Interviewer: What is the target, and where does the binder sit?

Designer: It is a DUF5615 family PIN-like protein from Synechococcales. A 94-residue minibinder pairs with one of its strands and covers the neighbouring helices and loops. All structures and binding effects here are computed, not measured.

Interviewer: The target sequence is: MHVGLAGAKDAAVFAHALARDQIVVTVNVGDFIRLAATIEVHPGVIALREAGLSAEQQWLRVQSACQLIQQRKDTDLINRVLEIQSEAVDVWHEIPAS

The starting binder is: SKSSKKYSKKAQKEIKELKERRKKRAESGKGEAYINVGDDDDDDEETKKAAKEMAKNASVKVSVNKKKGQNLLILDPNNLKAFAEVAKKQAKAQ

The predicted pose of the binder on its target:
């Protein structure tokens, strides 16, 4: 087996984003939900649930997520995971919950 | 005791500081969009090219960090509008 475990580099990526107030966008929804649950504060996560998206489709979902966040007028994703389940379905999680 | 939900004192301070930084960046009008697609060493020319194309848009900084089975993109929350436009252009370029 390779040296790194699956997900170990995800934790490092998440830590990097935390230090810089950057929102992570990921297709590894479960991994990043678990990472978000293990810390007290994070700048936010956008998670794309759909499997098998082409690069074009991924970019369209990212565009939609950004617009959806802007429409809320409250762009504070702190301790939130925005899960994009499809073109028209999104779920907002508070993880960790206050 | 209860499964208390209050964020710790340290976390509350960090949240406040993050909100203040975001507010200041939004007021300055400076925005950056980041794509973090992985720090793998050797590959994935397609991802690197997409990140470079996004970086050609002004004010967009790209950090490539892509791992097997995932695409990791890092967004600056103060630049969501600019990033949405970049994402739209990238989708059309596909």
């Amino acid at each position: 087996m390779h040296v790194g475990l699956a997900g170990a580099k995800d934790a490092a990526v998440f830590a990097h984003a935390l230090a810089r107030d950057q929102i992570v966008v990921t297709v590894n929804v479960g991994d990043f939900i678990r990472l978000a649950a293990t810390i007290e504060v994070h700048p936010g996560v956008i998670a794309l649930r759909e499997a098998g998206l082409s690069a074009e489709q991924q970019w369209l979902r990212v565009q939609s997520a950004c617009q959806l966040i802007q429409q809320r007028k409250d762009t504070d994703l702190i301790n939130r995971v925005l899960e994009i389940q499809s073109e028209a379905v999104d779920v907002w999680h508070e993880i960790p919950a206050s | 005791s209860k499964s208390s939900k209050k964020y710790s004192k340290k976390a509350q301070k960090e949240i406040k500081e993050l909100k203040e930084r975001r507010k200041k960046r939004a007021e300055s009008g400076k925005g950056e969009a980041y794509i973090n697609v992985g720090d793998d060493d050797d590959d994935d020319e397609e991802t690197k090219k997409a990140a470079k194309e996004m970086a050609k848009n002004a004010s967009v900084k790209v950090s490539v960090n892509k791992k097997k089975g995932q695409n990791l993109l890092i967004l600056d929350p103060n630049n969501l509008k600019a990033f949405a436009e970049v994402a739209k252009k990238q989708a059309k370029a596909q």

Should I expect Y7L/F83S/Q90M in the binder to leave binding intact, or change it?

Designer: Leave it intact, by prediction. Binder L7, in a loop, loses tyrosine's hydrogen bonds to target N79 and P96 but lies against P96 and S98. In helix 3, S83 gives up target V62, while M90 still meets target W59. The lost contacts seem dispensable in this combination. The starting design stays.

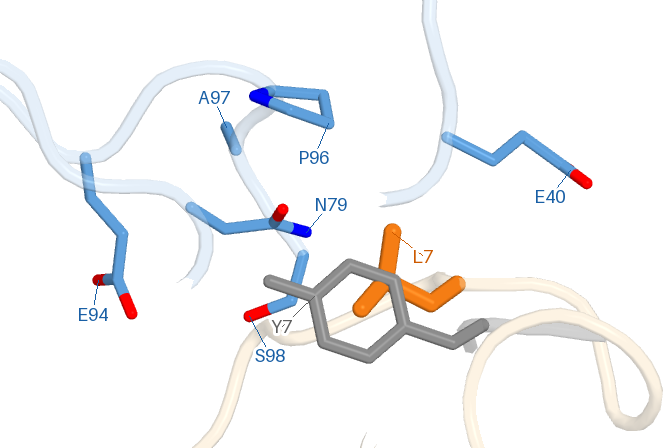
Y7L near target N79, P96 and S98, with the old side chain gray, the new one orange and target residues blue. The close-ups each come from a single predicted structure, whose polar contacts are dashed; the text goes by what most predictions agree on, which may be fewer bonds.

Interviewer: Give me a call on Y7Q/I15D/K19F: keep, cut, or indifferent?

Designer: Cut; predicted binding worsens sharply, and no reliable pose emerges. In helix 1, I15 rests on target V41 and I78, and K19 forms a salt bridge with target D76. Putting a charge against that hydrophobic patch while removing the bridge could explain the loss.

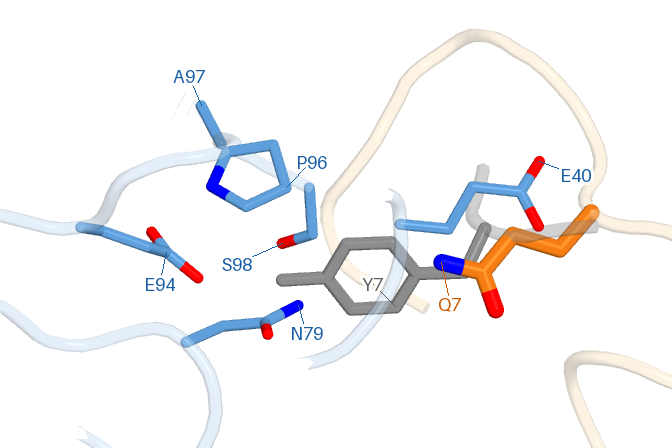
Y7Q, laid onto the earlier design's pose, near target N79, P96 and S98.

Interviewer: Is K67R/L80F/A87M tolerated without loss of affinity?

Designer: No, predicted affinity is lost. Binder L80 sits against target C66, I69 and Q70, and binder A87 against target W59, V62 and Q63; binder K67 has no stable partner. Larger side chains may crowd helix 3, but this candidate's placement is too uncertain to tell.

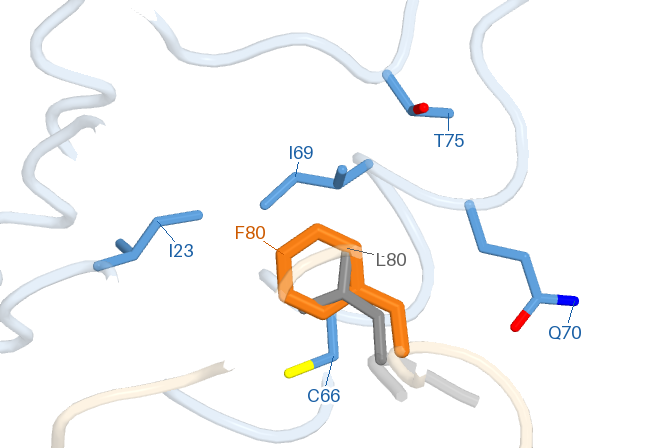
L80F beside target C66, I69 and Q70.

Interviewer: Rate P77N/A84L/A91F as positive, negative, or null for affinity.

Designer: Negative, the model suggests. Beforehand, binder P77 touches target I23, A84 grazes the target helix around C66, and A91 meets target L60. Losing proline's rigidity or enlarging the alanines could spoil the fit, though there is no dependable pose to check.

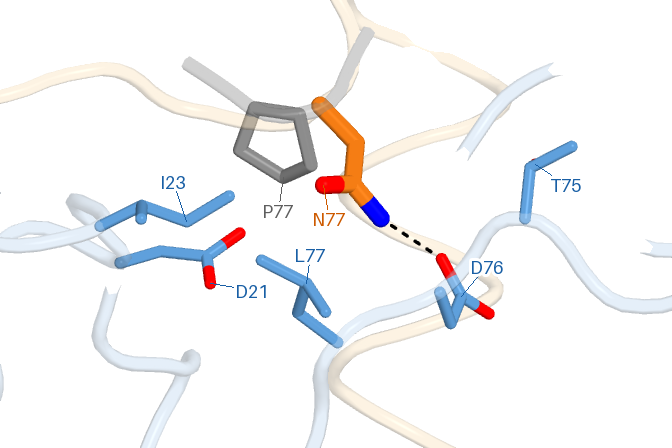
P77N near target D21, I23 and D76.

Interviewer: Would A84G alone change binding?

Designer: It is predicted to leave it intact. Alanine only brushes target Q63, C66 and Q70, and glycine still brushes the first two, so the methyl group seems to add little. The starting design remains the best so far.

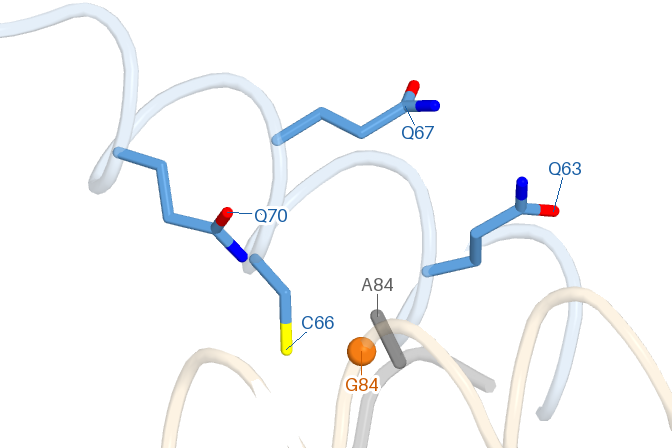
A84G facing target Q63, C66 and Q70.

Interviewer: K67H: keep, cut, or indifferent?

Designer: Indifferent; modelled binding is flat. The loop lysine has no lasting contact, and histidine only skims target K9 and V13, probably too lightly to matter. It is not carried forward.

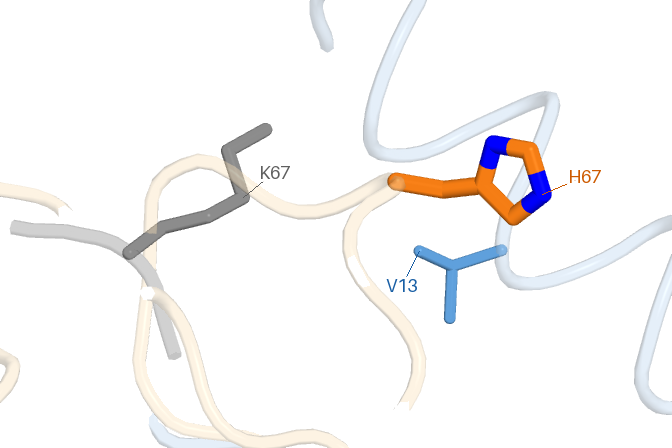
K67H near target V13, with the old binder laid onto the new pose.

Interviewer: Is Y7H tolerated?

Designer: Yes, with predicted affinity about unchanged. Histidine holds none of tyrosine's contacts with target N79, P96 and S98. Those may be worth little, since hydrogen bonds from a flexible loop compete with water. With nothing gained, Y7 stays.

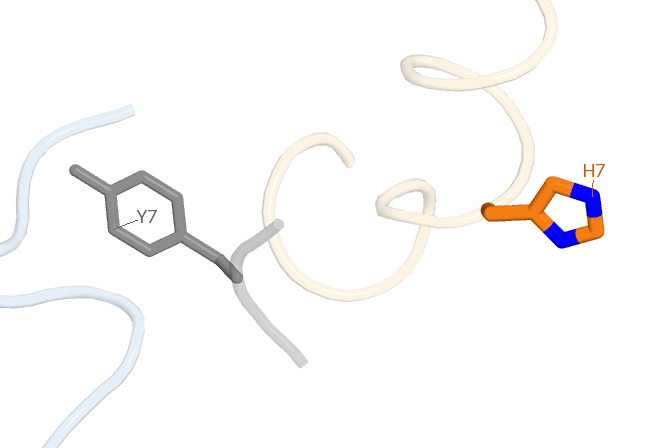
Y7H, with the old binder laid onto the new pose and no target residue close enough to draw.

Interviewer: Positive, negative, or null for E14R/L18K/A91L?

Designer: Negative, by prediction, with the binder's position unresolved. Originally, E14 touches target V41, binder L18 lies on target D21 and I78, and A91 meets target L60. Lysine may suit the hydrophobic I78 poorly, or leucine may crowd L60; this candidate cannot separate the causes.

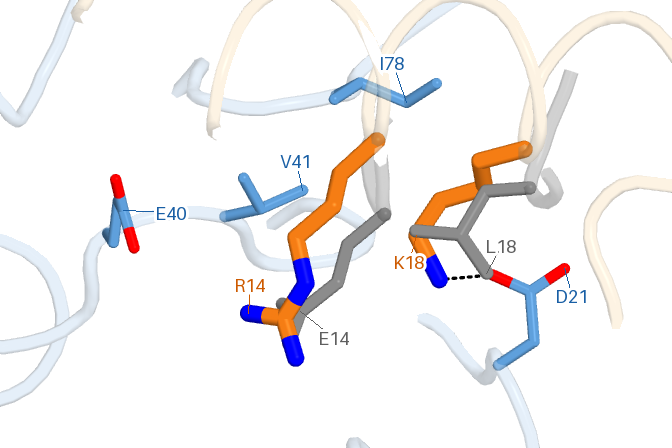
L18K and E14R near target D21, E40, V41 and I78.

Interviewer: Should I expect I74F to leave binding intact, or change it?

Designer: Change it, for the better, the model predicts. On the binder's strand, isoleucine reaches only target Q22, whereas phenylalanine spans target V13, H16, Q22 and V24. The ring probably fills a partly hydrophobic space between the target's helix and strand. This becomes the best design so far.

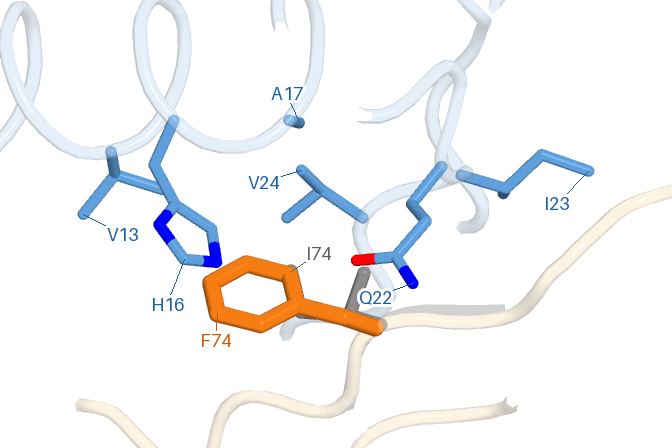
I74F among target V13, H16, Q22 and V24.

Interviewer: Your call on adding A50R/L72N/L75F?

Designer: Keep; predicted binding improves. F75 retains the backbone hydrogen bond to target I23 and extends its packing from target V25 to I23 and I46 as well. N72 stays on target V13, trading leucine's packing against target T26 and F32 for a hydrogen bond to T26. Binder position 50 has no steady contact either way. Broader hydrophobic burial by F75 is a plausible cause, but is not isolated. All three carry forward.

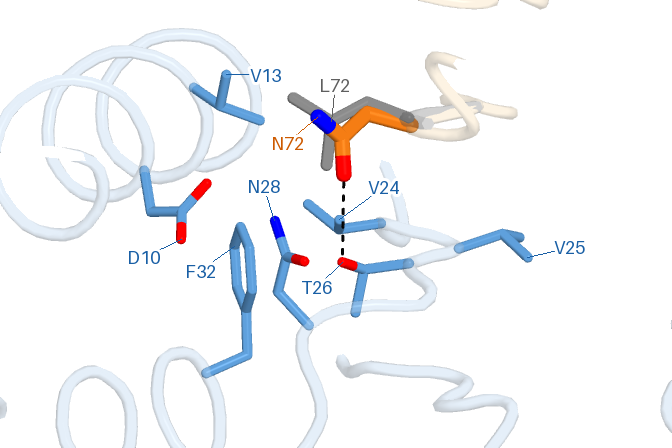
L72N near target V13, T26 and F32.

Interviewer: Is K2S/A11V/V37N tolerated without loss of affinity?

Designer: Yes, and computed affinity even improves. V11 leans on target E40 as alanine does, and binder positions 2 and 37 hold no contact before or after. Binder Y7 gains a hydrogen bond to the target's P96 backbone, while binder S8 loses one to E40. These contacts don't explain the gain. All three replacements join the best design so far.

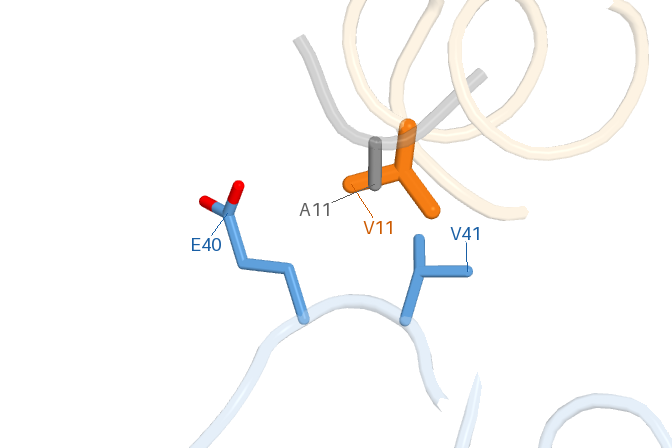
A11V beside target E40 and V41.

Interviewer: How would you rate R22W/Y34I/A87L?

Designer: Strongly negative, in the prediction. W22 still touches target D21 and I78 and hydrogen-bonds to the D21 backbone, but cannot replace arginine's salt bridge to that aspartate. I34 loses a faint contact with target R20. L87 keeps alanine's neighbours, yet the pose shifts and binder Q90 and A91 leave target W59. Both lost charge pairing and extra bulk under helix 3 may contribute.

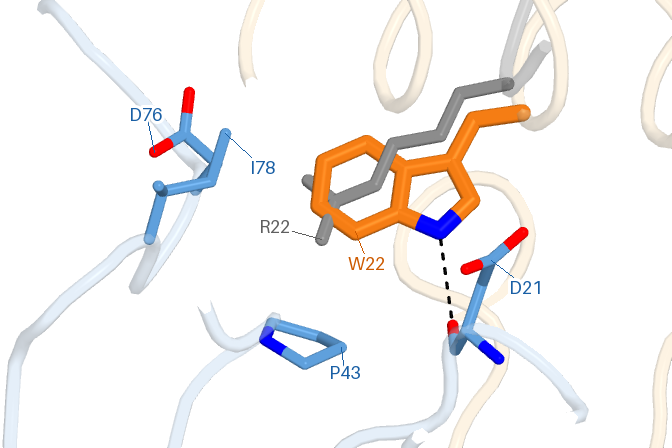
R22W near target D21, P43 and I78.

Interviewer: Would L18R by itself leave binding intact, or change it?

Designer: Change it, much for the worse, as modelled. Arginine gains a salt bridge to target D21 and a hydrogen bond to the backbone of the target's own L18, but loses leucine's contact with target I78. Hydrophobic cover apparently matters more here than added polar bonds, which also fits the earlier candidate with lysine at this position.

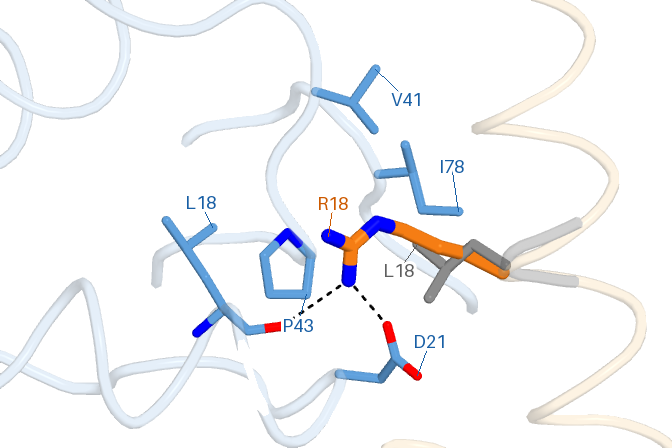
Binder L18R near target L18, D21 and I78.

Interviewer: Keep, cut, or indifferent on R25I/L73V/F74W?

Designer: Cut; expected binding falls steeply. I25 loses arginine's salt bridge to target D21. V73 preserves the backbone pairing with target V25 and contact with target W59. W74 adds a hydrogen bond to the target's V13 backbone but no longer touches target V24. The missing bridge or a poorer ring fit could be responsible, and the shorter valine may share the blame.

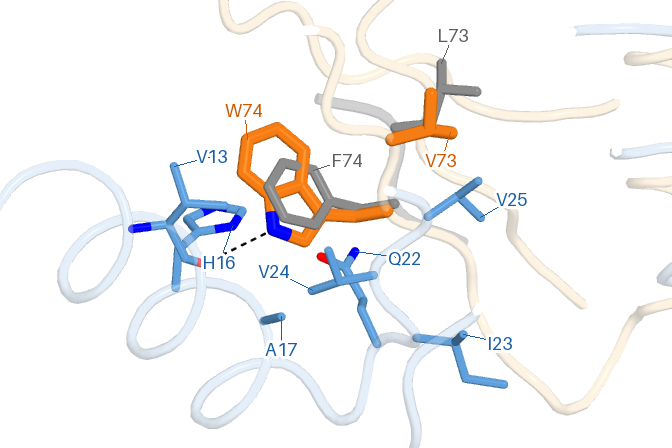
F74W and L73V near target V13, H16, V24 and V25.

Interviewer: Is A84G tolerated in the best design so far?

Designer: Yes, with computed affinity essentially unchanged. Alanine now rests against target C66, and glycine only grazes target Q63 and C66. New contacts elsewhere, including a salt bridge from binder D43 to target R20, might compensate, or the methyl may again matter little. Alanine stays.

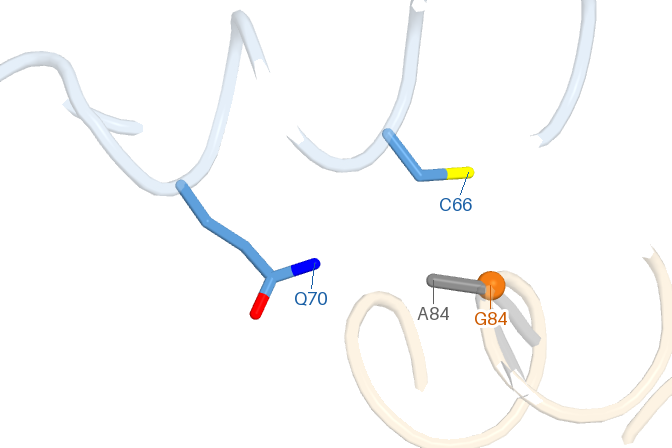
A84G beside target C66 and Q70.

Interviewer: Rate E14L/D76W/A91G for affinity.

Designer: Negative by a wide margin, the model says. L14 removes a charge clash with target E40, and binder W76 turns faint contacts into packing on target Q22 and a hydrogen bond to the target's R20 backbone. But G91 hardly reaches target W59 and L60, and binder Q94 lets go of target A55, E56 and W59. Glycine may loosen the end of helix 3, though its effect is not isolated.

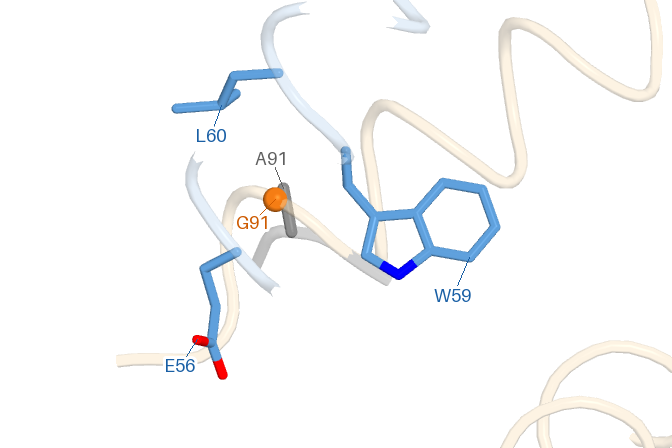
A91G facing target E56, W59 and L60.

Interviewer: Which design is best overall?

Designer: The one combining I74F, A50R/L72N/L75F and K2S/A11V/V37N. It is predicted to bind far better than the start, with a confidently modelled interface.

Its sequence is: SSSSKKYSKKVQKEIKELKERRKKRAESGKGEAYINNGDDDDDDEETKKRAKEMAKNASVKVSVNKKKGQNNLFFDPNNLKAFAEVAKKQAKAQ

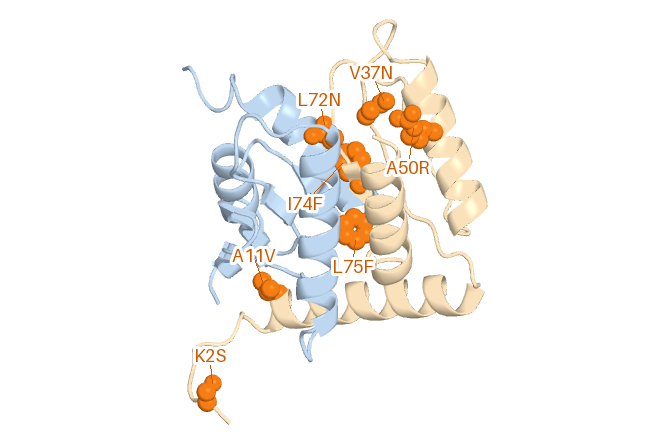
The final complex, with the target pale blue, the binder pale orange and side chains that differ from the start as orange spheres.

Interviewer: What does this target want from a binder?

Designer: The predictions favor a strand whose positions 73 and 75 pair with the backbone of target V25 and I23. Phenylalanine at 74 has the clearest support; phenylalanine at 75 is supported only as part of a group.

On helix 1, they favor hydrophobic I15 and L18 against target I78, with positive charges nearby: K19 for target D76, and R22 and R25 for target D21. On helix 3, they favor leucine at 80 and alanines at 87 and 91, along the target helix from W59 to Q70. Binder positions 7 and 67 are more forgiving, and 84 accepts glycine.

They argue most directly against arginine at binder position 18. From grouped replacements, they also suggest avoiding a charge at 15, loss of those salt bridges, bulkier side chains along helix 3's contact face, and glycine at 91.